The target is a phosphate transport regulator from Bacteroidota, or possibly one domain of it. The site combines its N-terminal helix, rich in hydrophobic and basic residues, with nearby loops and its C-terminal end.

Target sequence: MAKGILRRILLPKEEKFFPMFEALADYLFQSAEILAKVIDSPNPAGQEESIKQIKQLEKKADDVAHGVFDALDVTFITPFDREDIHQLTSKMDDVLDYINSASQQIKLYQPQKLLPQFTEMMIVIIHGCQQVQIAVKELRNLKNPENITTACVKINELENLADDIYHKLISELFTSEDNAIELIKNKEILETLEQTTDALEDVSDILKTIIIKSA

Starting minibinder, 91 residues: MSEEVREEDKERVKRFIKRNMKSLEVIARALKDAGLDDEEEVLEDLPEVLLEVIERLAGRISLVDDLDIKKEAARELAEEIFEAWRKVKRE

Predicted structure:
């Protein structure tokens, strides 16, 4: 009977996509927590095992992202807009790429110390990753998008807080650090962390687009 | 409900499904490659499967609840897919 073949081809494959989004979000959160430990260390460059763990999470996230793109290639009708699935996956992967880049910069530059405001920045990043975890779980129920909308508002508030932390830290760095090389090391790593918060806001922007298209 | 509102609601359902699907040509080729051959069976079954697709996706969003509108959208989408599939078969 044609019905079985038609159902196999045309029915949406939601059980395929949502676990992959959840795995990506979990990797983001895990990598942010590990990076926070590296940054809080008296010798952040000496945290080689933690830095390796972040790189391993980046590889796992790449594999999951490829799995999403492969699933898009073979799925004829998706649970929501195909372009948004692709963009959501790409933007989440970017967040982890920035987290990994920050950890690699710490290893490469071997800063003598990082300013205390780096800890504040990591708290913001961790909370943003937690909101992404909440939001992707709720993608199964776009009828009631309130929890996704709330997560997006919180991510935007966290990005604003990150901007304030960034500007205070840049001002502190240029007024109190006498060693130009140490100044550059701290500044480069901070810029990568600020880019991480910008990438988190990009994730929230895609989530808002998904909600609007589902109304 | 006015006829204009019913037509607009039907078109909203169709647009939503088309946003979530690959092009008609890609779907048509997938049906051919899967070995679908019997036009009478496909014509009979395709609207039912598309209604199931609409019901599953509409249940995740608050787009349209009217079953008759969903059925009409399913029939029109089925016509489009069926014609694309027949065209690919002739090639």
């Amino acid at each position: 009977m044609a019905k079985g073949i038609l159902r196999r081809i045309l029915l949406p494959k939601e059980e395929k996509f949502f676990p992959m989004f959840e795995a990506l979000a979990d990797y983001l959160f895990q990598s942010a927590e590990i990076l926070a430990k590296v940054i809080d260390s008296p010798n952040p460059a000496g945290q080689e095992e933690s830095i390796k763990q972040i790189k391993q999470l980046e590889k796992k996230a790449d594999d999951v992202a490829h799995g999403v793109f492969d699933a898009l290639d073979v799925t004829f009708i998706t649970p929501f807009d195909r372009e948004d699935i692709h963009q959501l996956t790409s933007k989440m992967d970017d967040v982890l790429d920035y987290i990994n880049s920050a950890s690699q910069q710490i290893k490469l530059y071997q800063p003598q110390k990082l300013l205390p405001q780096f800890t504040e920045m990591m708290i913001v990043i961790i909370h943003g990753c937690q909101q992404v975890q909440i939001a992707v779980k709720e993608l199964r129920n776009l009828k009631n998008p309130e929890n996704i909308t709330t997560a997006c508002v919180k991510i935007n508030e966290l990005e604003n807080l990150a901007d304030d932390i960034y500007h205070k830290l840049i001002s502190e760095l240029f007024t109190s650090e006498d060693n130009a090389i140490e100044l550059i090391k701290n500044k480069e790593i901070l810029e990568t962390l600020e880019q991480t918060t910008d990438a988190l806001e990009d994730v929230s922007d895609i989530l808002k687009t998904i909600i609007i298209k589902s109304a | 409900m006015s006829e204009e509102v019913r037509e607009e609601d039907k078109e909203r359902v169709k647009r939503f499904i088309k946003r979530n699907m690959k092009s008609l040509e890609v779907i048509a080729r997938a049906l051919k490659d899967a070995g679908l051959d019997d036009e009478e069976e496909v014509l009979e079954d395709l609207p039912e499967v598309l209604l199931e697709v609409i019901e599953r996706l509409a249940g995740r969003i608050s787009l349209v609840d009217d079953l008759d509108i969903k059925k009409e959208a399913a029939r029109e989408l089925a016509e489009e897919i069926f014609e694309a599939w027949r065209k690919v078969k002739r090639e």

All structures here, and every gain, loss or retention of binding, were computed rather than measured. Each trial applied its swaps to the binder ranked best so far, called the reference.

## Trial 1: L31M, L46W

L31M with L46W sharply decreased predicted affinity. Binder L31 had rested against target L6 and I9, which methionine only grazed. Tryptophan at 46 kept target L6 and reached L10, but binder V53 and L57 lost target P12, suggesting that the bulky ring displaced the binder's third helix.

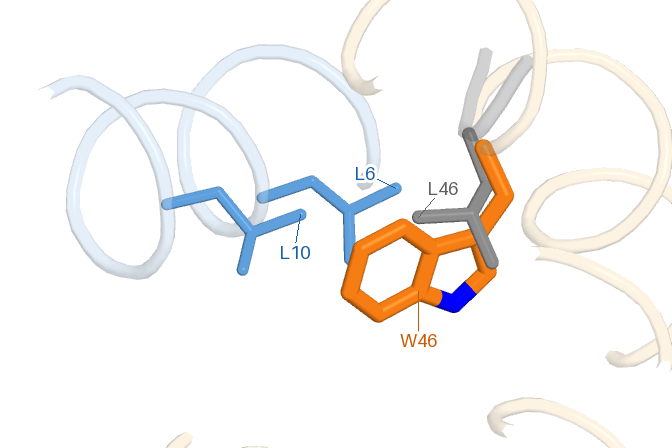
Binder L46W beside target L6 and L10, with the old side chain gray, the new one orange and target residues blue. The close-ups each come from a single predicted structure, whose polar contacts are dashed; the text counts only contacts that most of the models share.

## Trial 2: L50R, A58D

L50R and A58D were predicted to be very harmful, and no reliable complex emerged. The original residues had only brushed target L10 and K143, respectively, so lost contacts explain little. A charge beside the target's leucines may have been costly.

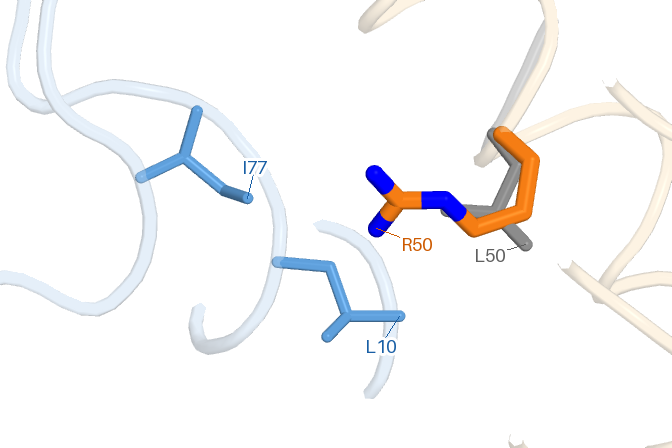
Binder L50R near target L10 and I77.

## Trial 3: N20R, D45V, R60K, I61T

With N20R, D45V, R60K and I61T, predicted affinity increased, and this design became the reference. Binder R20 kept the backbone hydrogen bonds to target T78 and extended its packing from F80 to T78 and P79. Binder V45 traded a hydrogen bond to target K3 for contact with L6, a natural partner for a nonpolar side chain.

Binder K60 retained the salt bridge to target E14 and backbone bonds to L142 and K143, but lost F18 and R140. Binder T61 kept target S214 and released L142. Better packing at 20 and 45 plausibly outweighed the losses, though no swap was tested alone.

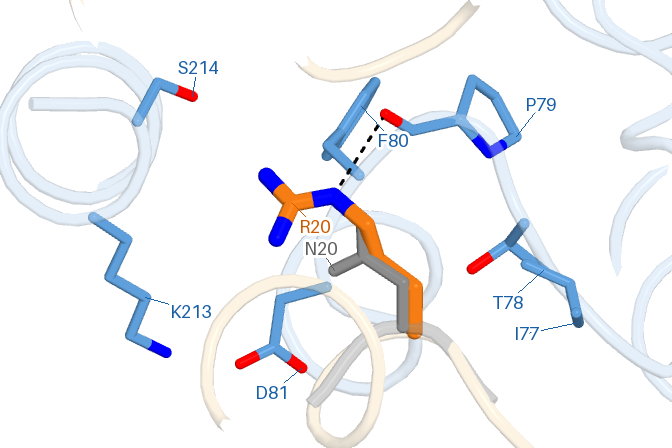
Binder N20R along target T78, P79, F80 and D81.

## Trial 4: F16W, L46R

Predicted affinity decreased steeply with F16W and L46R, leaving no trustworthy placement of the binder. Binder F16 had skimmed target K213 and S214, while binder L46 had packed against target L6. Burying a charge against that leucine could explain the result.

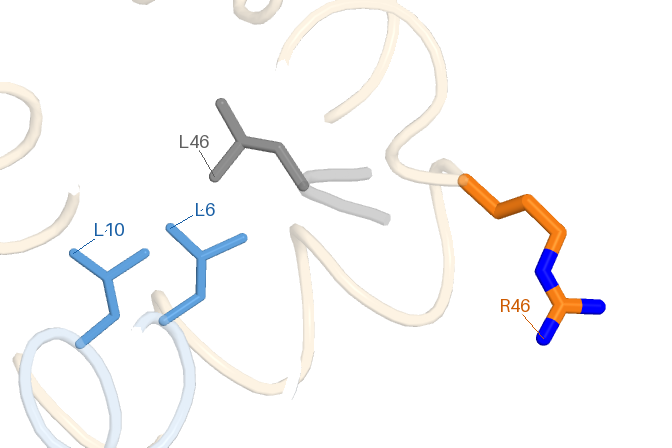
Binder L46R, overlaid on the reference's pose, near target L6 and L10.

## Trial 5: K22M, A30F

The pair K22M and A30F was predicted to be harmful. Methionine kept the backbone pairing with target F76 but could not replace lysine's hydrogen bond to the backbone of target D73. Binder F30 touched target F76 as alanine had, adding bulk without a new partner.

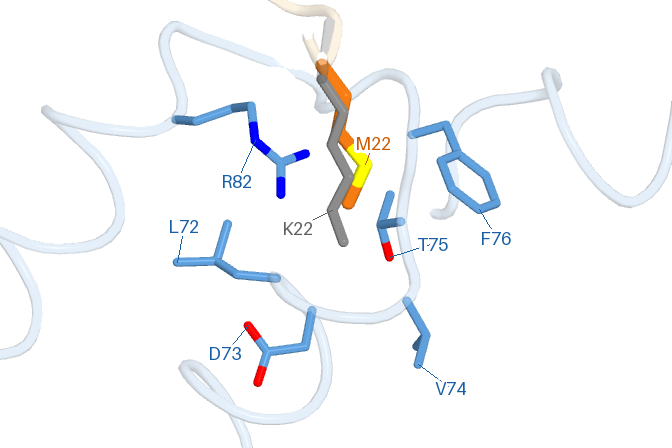
Binder K22M beside target D73, T75, F76 and R82.

## Trial 6: R12Y, R20W, I27L, A30L

Together, R12Y, R20W, I27L and A30L greatly decreased predicted affinity. Binder R12 had scarcely met the target, but R20 had lain along target T78 to F80, and binder I27 and A30 had both touched target F76. Disturbing both grips on this loop may have been responsible, though the new complex was too uncertain to interpret.

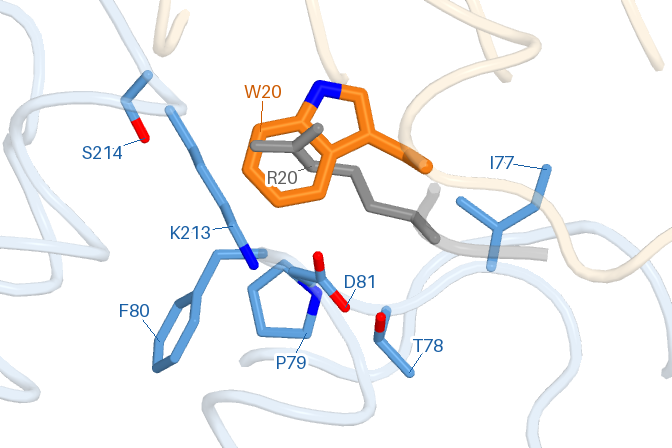
Binder R20W near target T78, P79 and F80.

## Trial 7: R20Y, E48N

R20Y with E48N decreased predicted affinity. Tyrosine preserved the backbone bonds to target T78 but lost arginine's packing on T78 and P79 and its hydrogen bond to P79. Neutral binder N48 gave up the salt bridge to target K3. Either loss could have mattered.

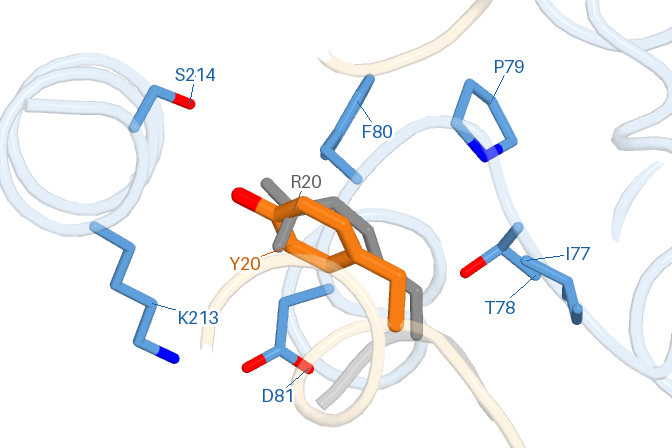
Binder R20Y against target T78, P79, F80 and D81.

## Trial 8: K22Y, A30Y

Two tyrosine swaps, K22Y and A30Y, were predicted to be harmful. Binder Y22 still packed against target D73, F76 and R82 but made no hydrogen bond to D73. Binder Y30 touched target F76 while binder I27 lost it, suggesting crowding around that ring.

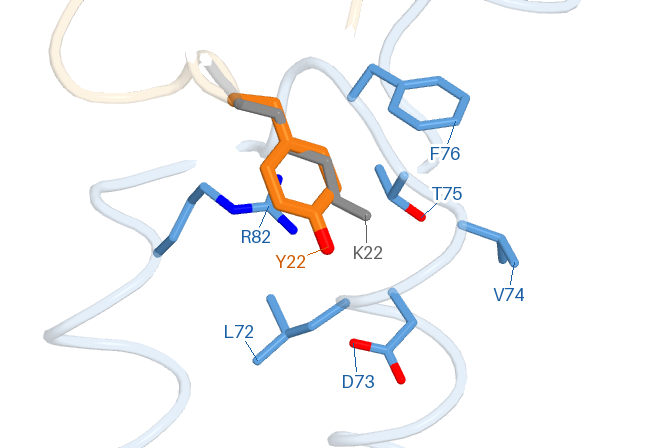
Binder K22Y beside target D73, F76 and R82.

## Trial 9: R20L, I27Y, E41W, R56N

A large decrease in predicted affinity followed R20L, I27Y, E41W and R56N. The old residues had provided, in order, a hydrogen bond to target P79, packing on F76, a hydrogen bond to A2 and a salt bridge to E14. With no dependable model of the variant, the damage could not be traced to one swap.

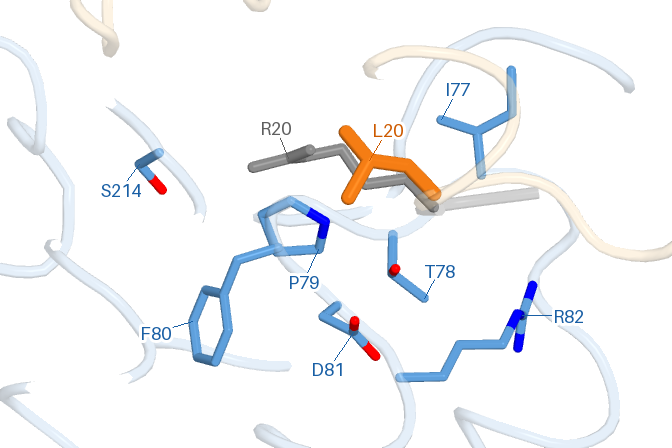
Binder R20L near target T78, P79 and F80.

## Trial 10: I27M, L46G, E52Y, L57W

I27M, L46G, E52Y and L57W were predicted to be strongly harmful. Binder M27 kept target F76, and binder W57 spread across more of the target, including I77 and T78. However, glycine at 46 nearly abandoned target L6, and tyrosine at 52 lost the salt bridge to target R7. Glycine also tends to destabilize helices, which may have compounded the lost packing.

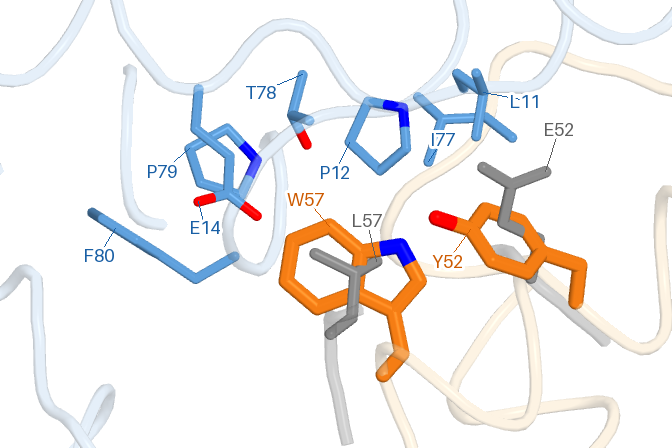
Binder L57W and E52Y near target L11, P12, I77 and P79.

## Trial 11: K22Y, E48D

K22Y with E48D was predicted to be harmless, and the reference stayed. The hydrogen bond to target D73 disappeared, as did the salt bridge to target K3, apparently beyond aspartate's shorter reach. Neither seemed essential, which points toward A30Y in trial 8, and less directly A30F and R20Y, as the costly swaps in their pairs.

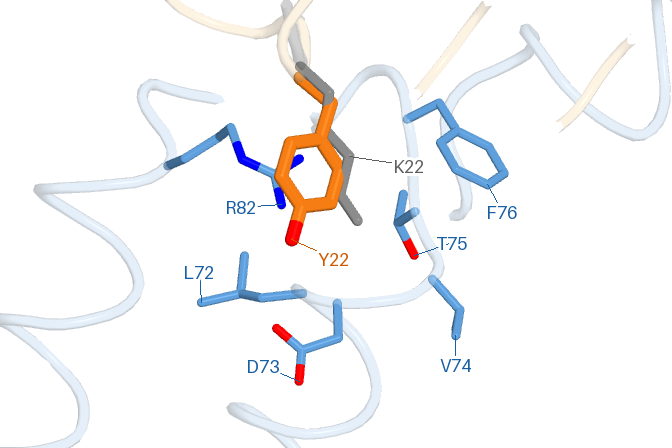
Binder K22Y among target D73, F76 and R82.

## Trial 12: L46M, E48Q

Predicted affinity held roughly steady with L46M and E48Q, and neither was kept. Flexible, nonpolar methionine maintained leucine's contact with target L6, and binder L50 gained target L10. Glutamine hardly reached target K3, again suggesting a dispensable salt bridge.

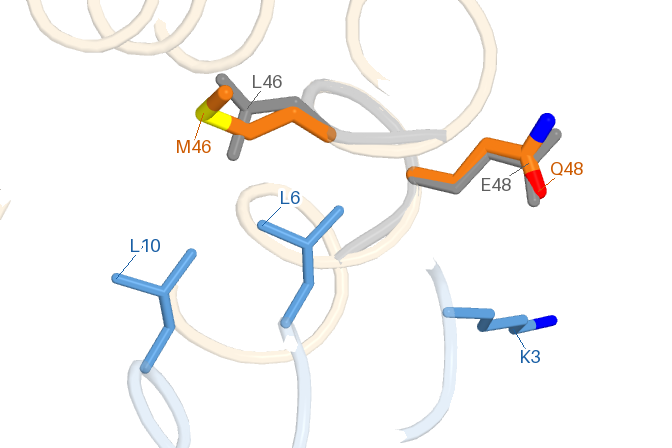
Binder L46M and E48Q facing target K3, L6 and L10.

## Trial 13: S62N, I81L

S62N and I81L were predicted to be helpful, and both entered the reference. Where serine had only grazed target K143, asparagine packed against it and hydrogen-bonded to its backbone. In the binder's fourth helix, L81 reached target L10, whereas isoleucine had lacked a steady partner. The gain could have come from either addition.

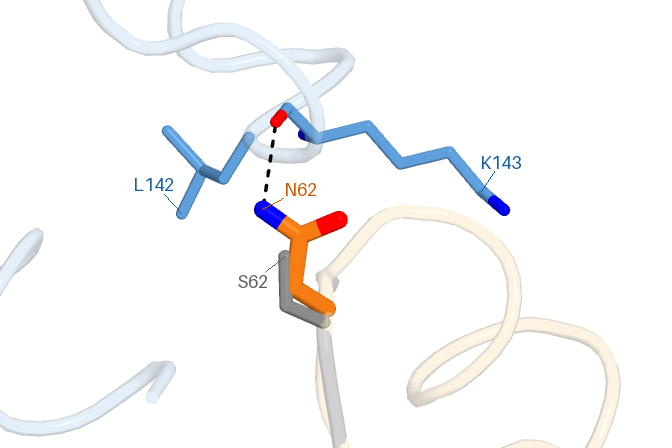
Binder S62N beside target L142 and K143.

## Trial 14: K22Q, L31I, L46Y, N62T

K22Q, L31I, L46Y and N62T decreased predicted affinity severely. Glutamine kept the hydrogen bond to target D73, but binder I31 lost target I9 and binder T62 lost target K143. Binder Y46 still touched target L6, although its ring may have fitted less well than leucine or methionine.

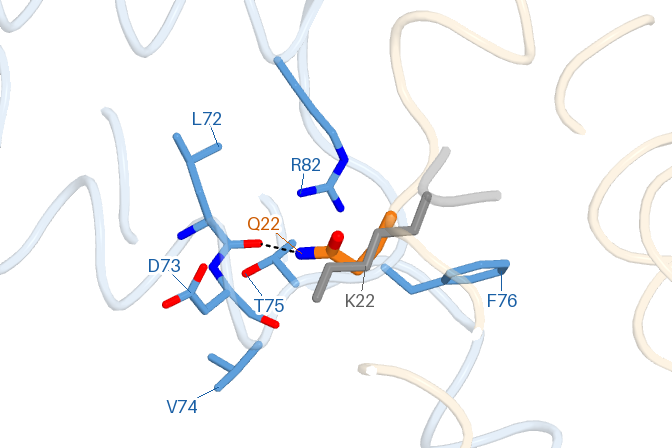
Binder K22Q near target L72, D73, F76 and R82.

## Trial 15: L36I, E52Y

L36I and E52Y left predicted affinity about the same and were not carried forward. Isoleucine held target I5 and L6 while releasing A2. Tyrosine replaced the salt bridge to target R7 with packing, so E52Y alone probably did not account for trial 10.

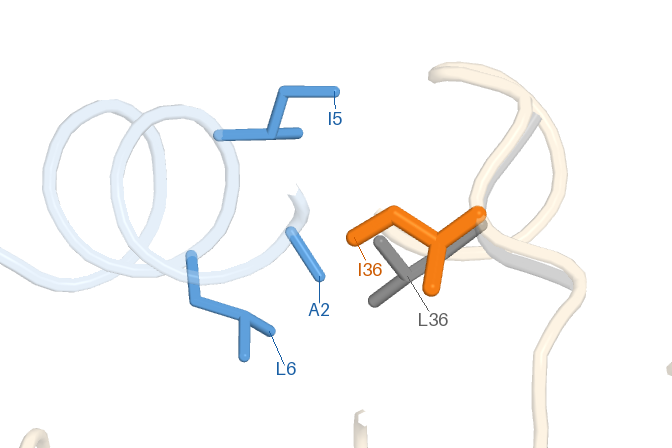
Binder L36I beside target A2, I5 and L6.

## Trial 16: F16W, V26D

F16W with V26D increased predicted affinity, giving a new reference. Tryptophan, whose ring carries a hydrogen-bond donor that phenylalanine lacks, kept packing on target S214 and bonded to its backbone. Binder D26 largely withdrew from target F76, while binder R19 and R20 gained salt bridges to target D81. The credit could not be divided, but the result implicates L46R rather than F16W in trial 4.

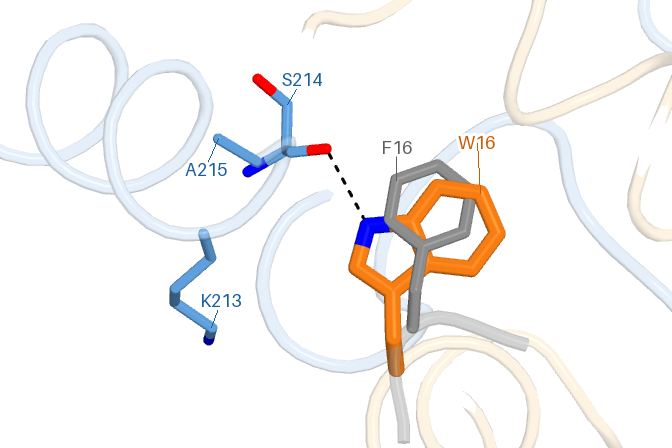
Binder F16W beside target K213, S214 and A215.

## The resulting design

The best design came from trial 16 and carried F16W, N20R, V26D, D45V, R60K, I61T, S62N and I81L. Its predicted affinity was far above that of the start, and its interface was modelled with confidence.

Final sequence: MSEEVREEDKERVKRWIKRRMKSLEDIARALKDAGLDDEEEVLEVLPEVLLEVIERLAGKTNLVDDLDIKKEAARELAEELFEAWRKVKRE

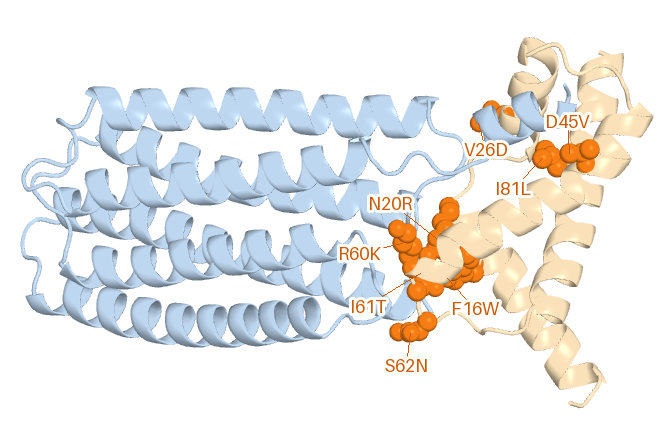
The final complex, with the target pale blue, the binder pale orange and side chains changed from the start as orange spheres.

## What this target wants

The predictions favor a nonpolar surface against the target's N-terminal helix, supplied by binder L31, L36, V45, L46, V49, V53 and L81. Leucine or methionine suited binder position 46, whereas every design with a ring, a charge or glycine there fared far worse, always alongside other swaps. Salt bridges from binder 48 and 52 appeared optional.

Along target F76 to D81, the predictions favor backbone pairing from binder 20 and 22, with arginine at 20 and small alanine at 30. Position 22 tolerated tyrosine, while larger residues at 30 appeared only in poorer designs. Near target K143 and S214, they favor hydrogen bonds from binder W16, K60, T61 and N62, although each arrived with other swaps. The main things to avoid appear to be crowding target F76 and leaving gaps or burying charge beside target L6 and L10.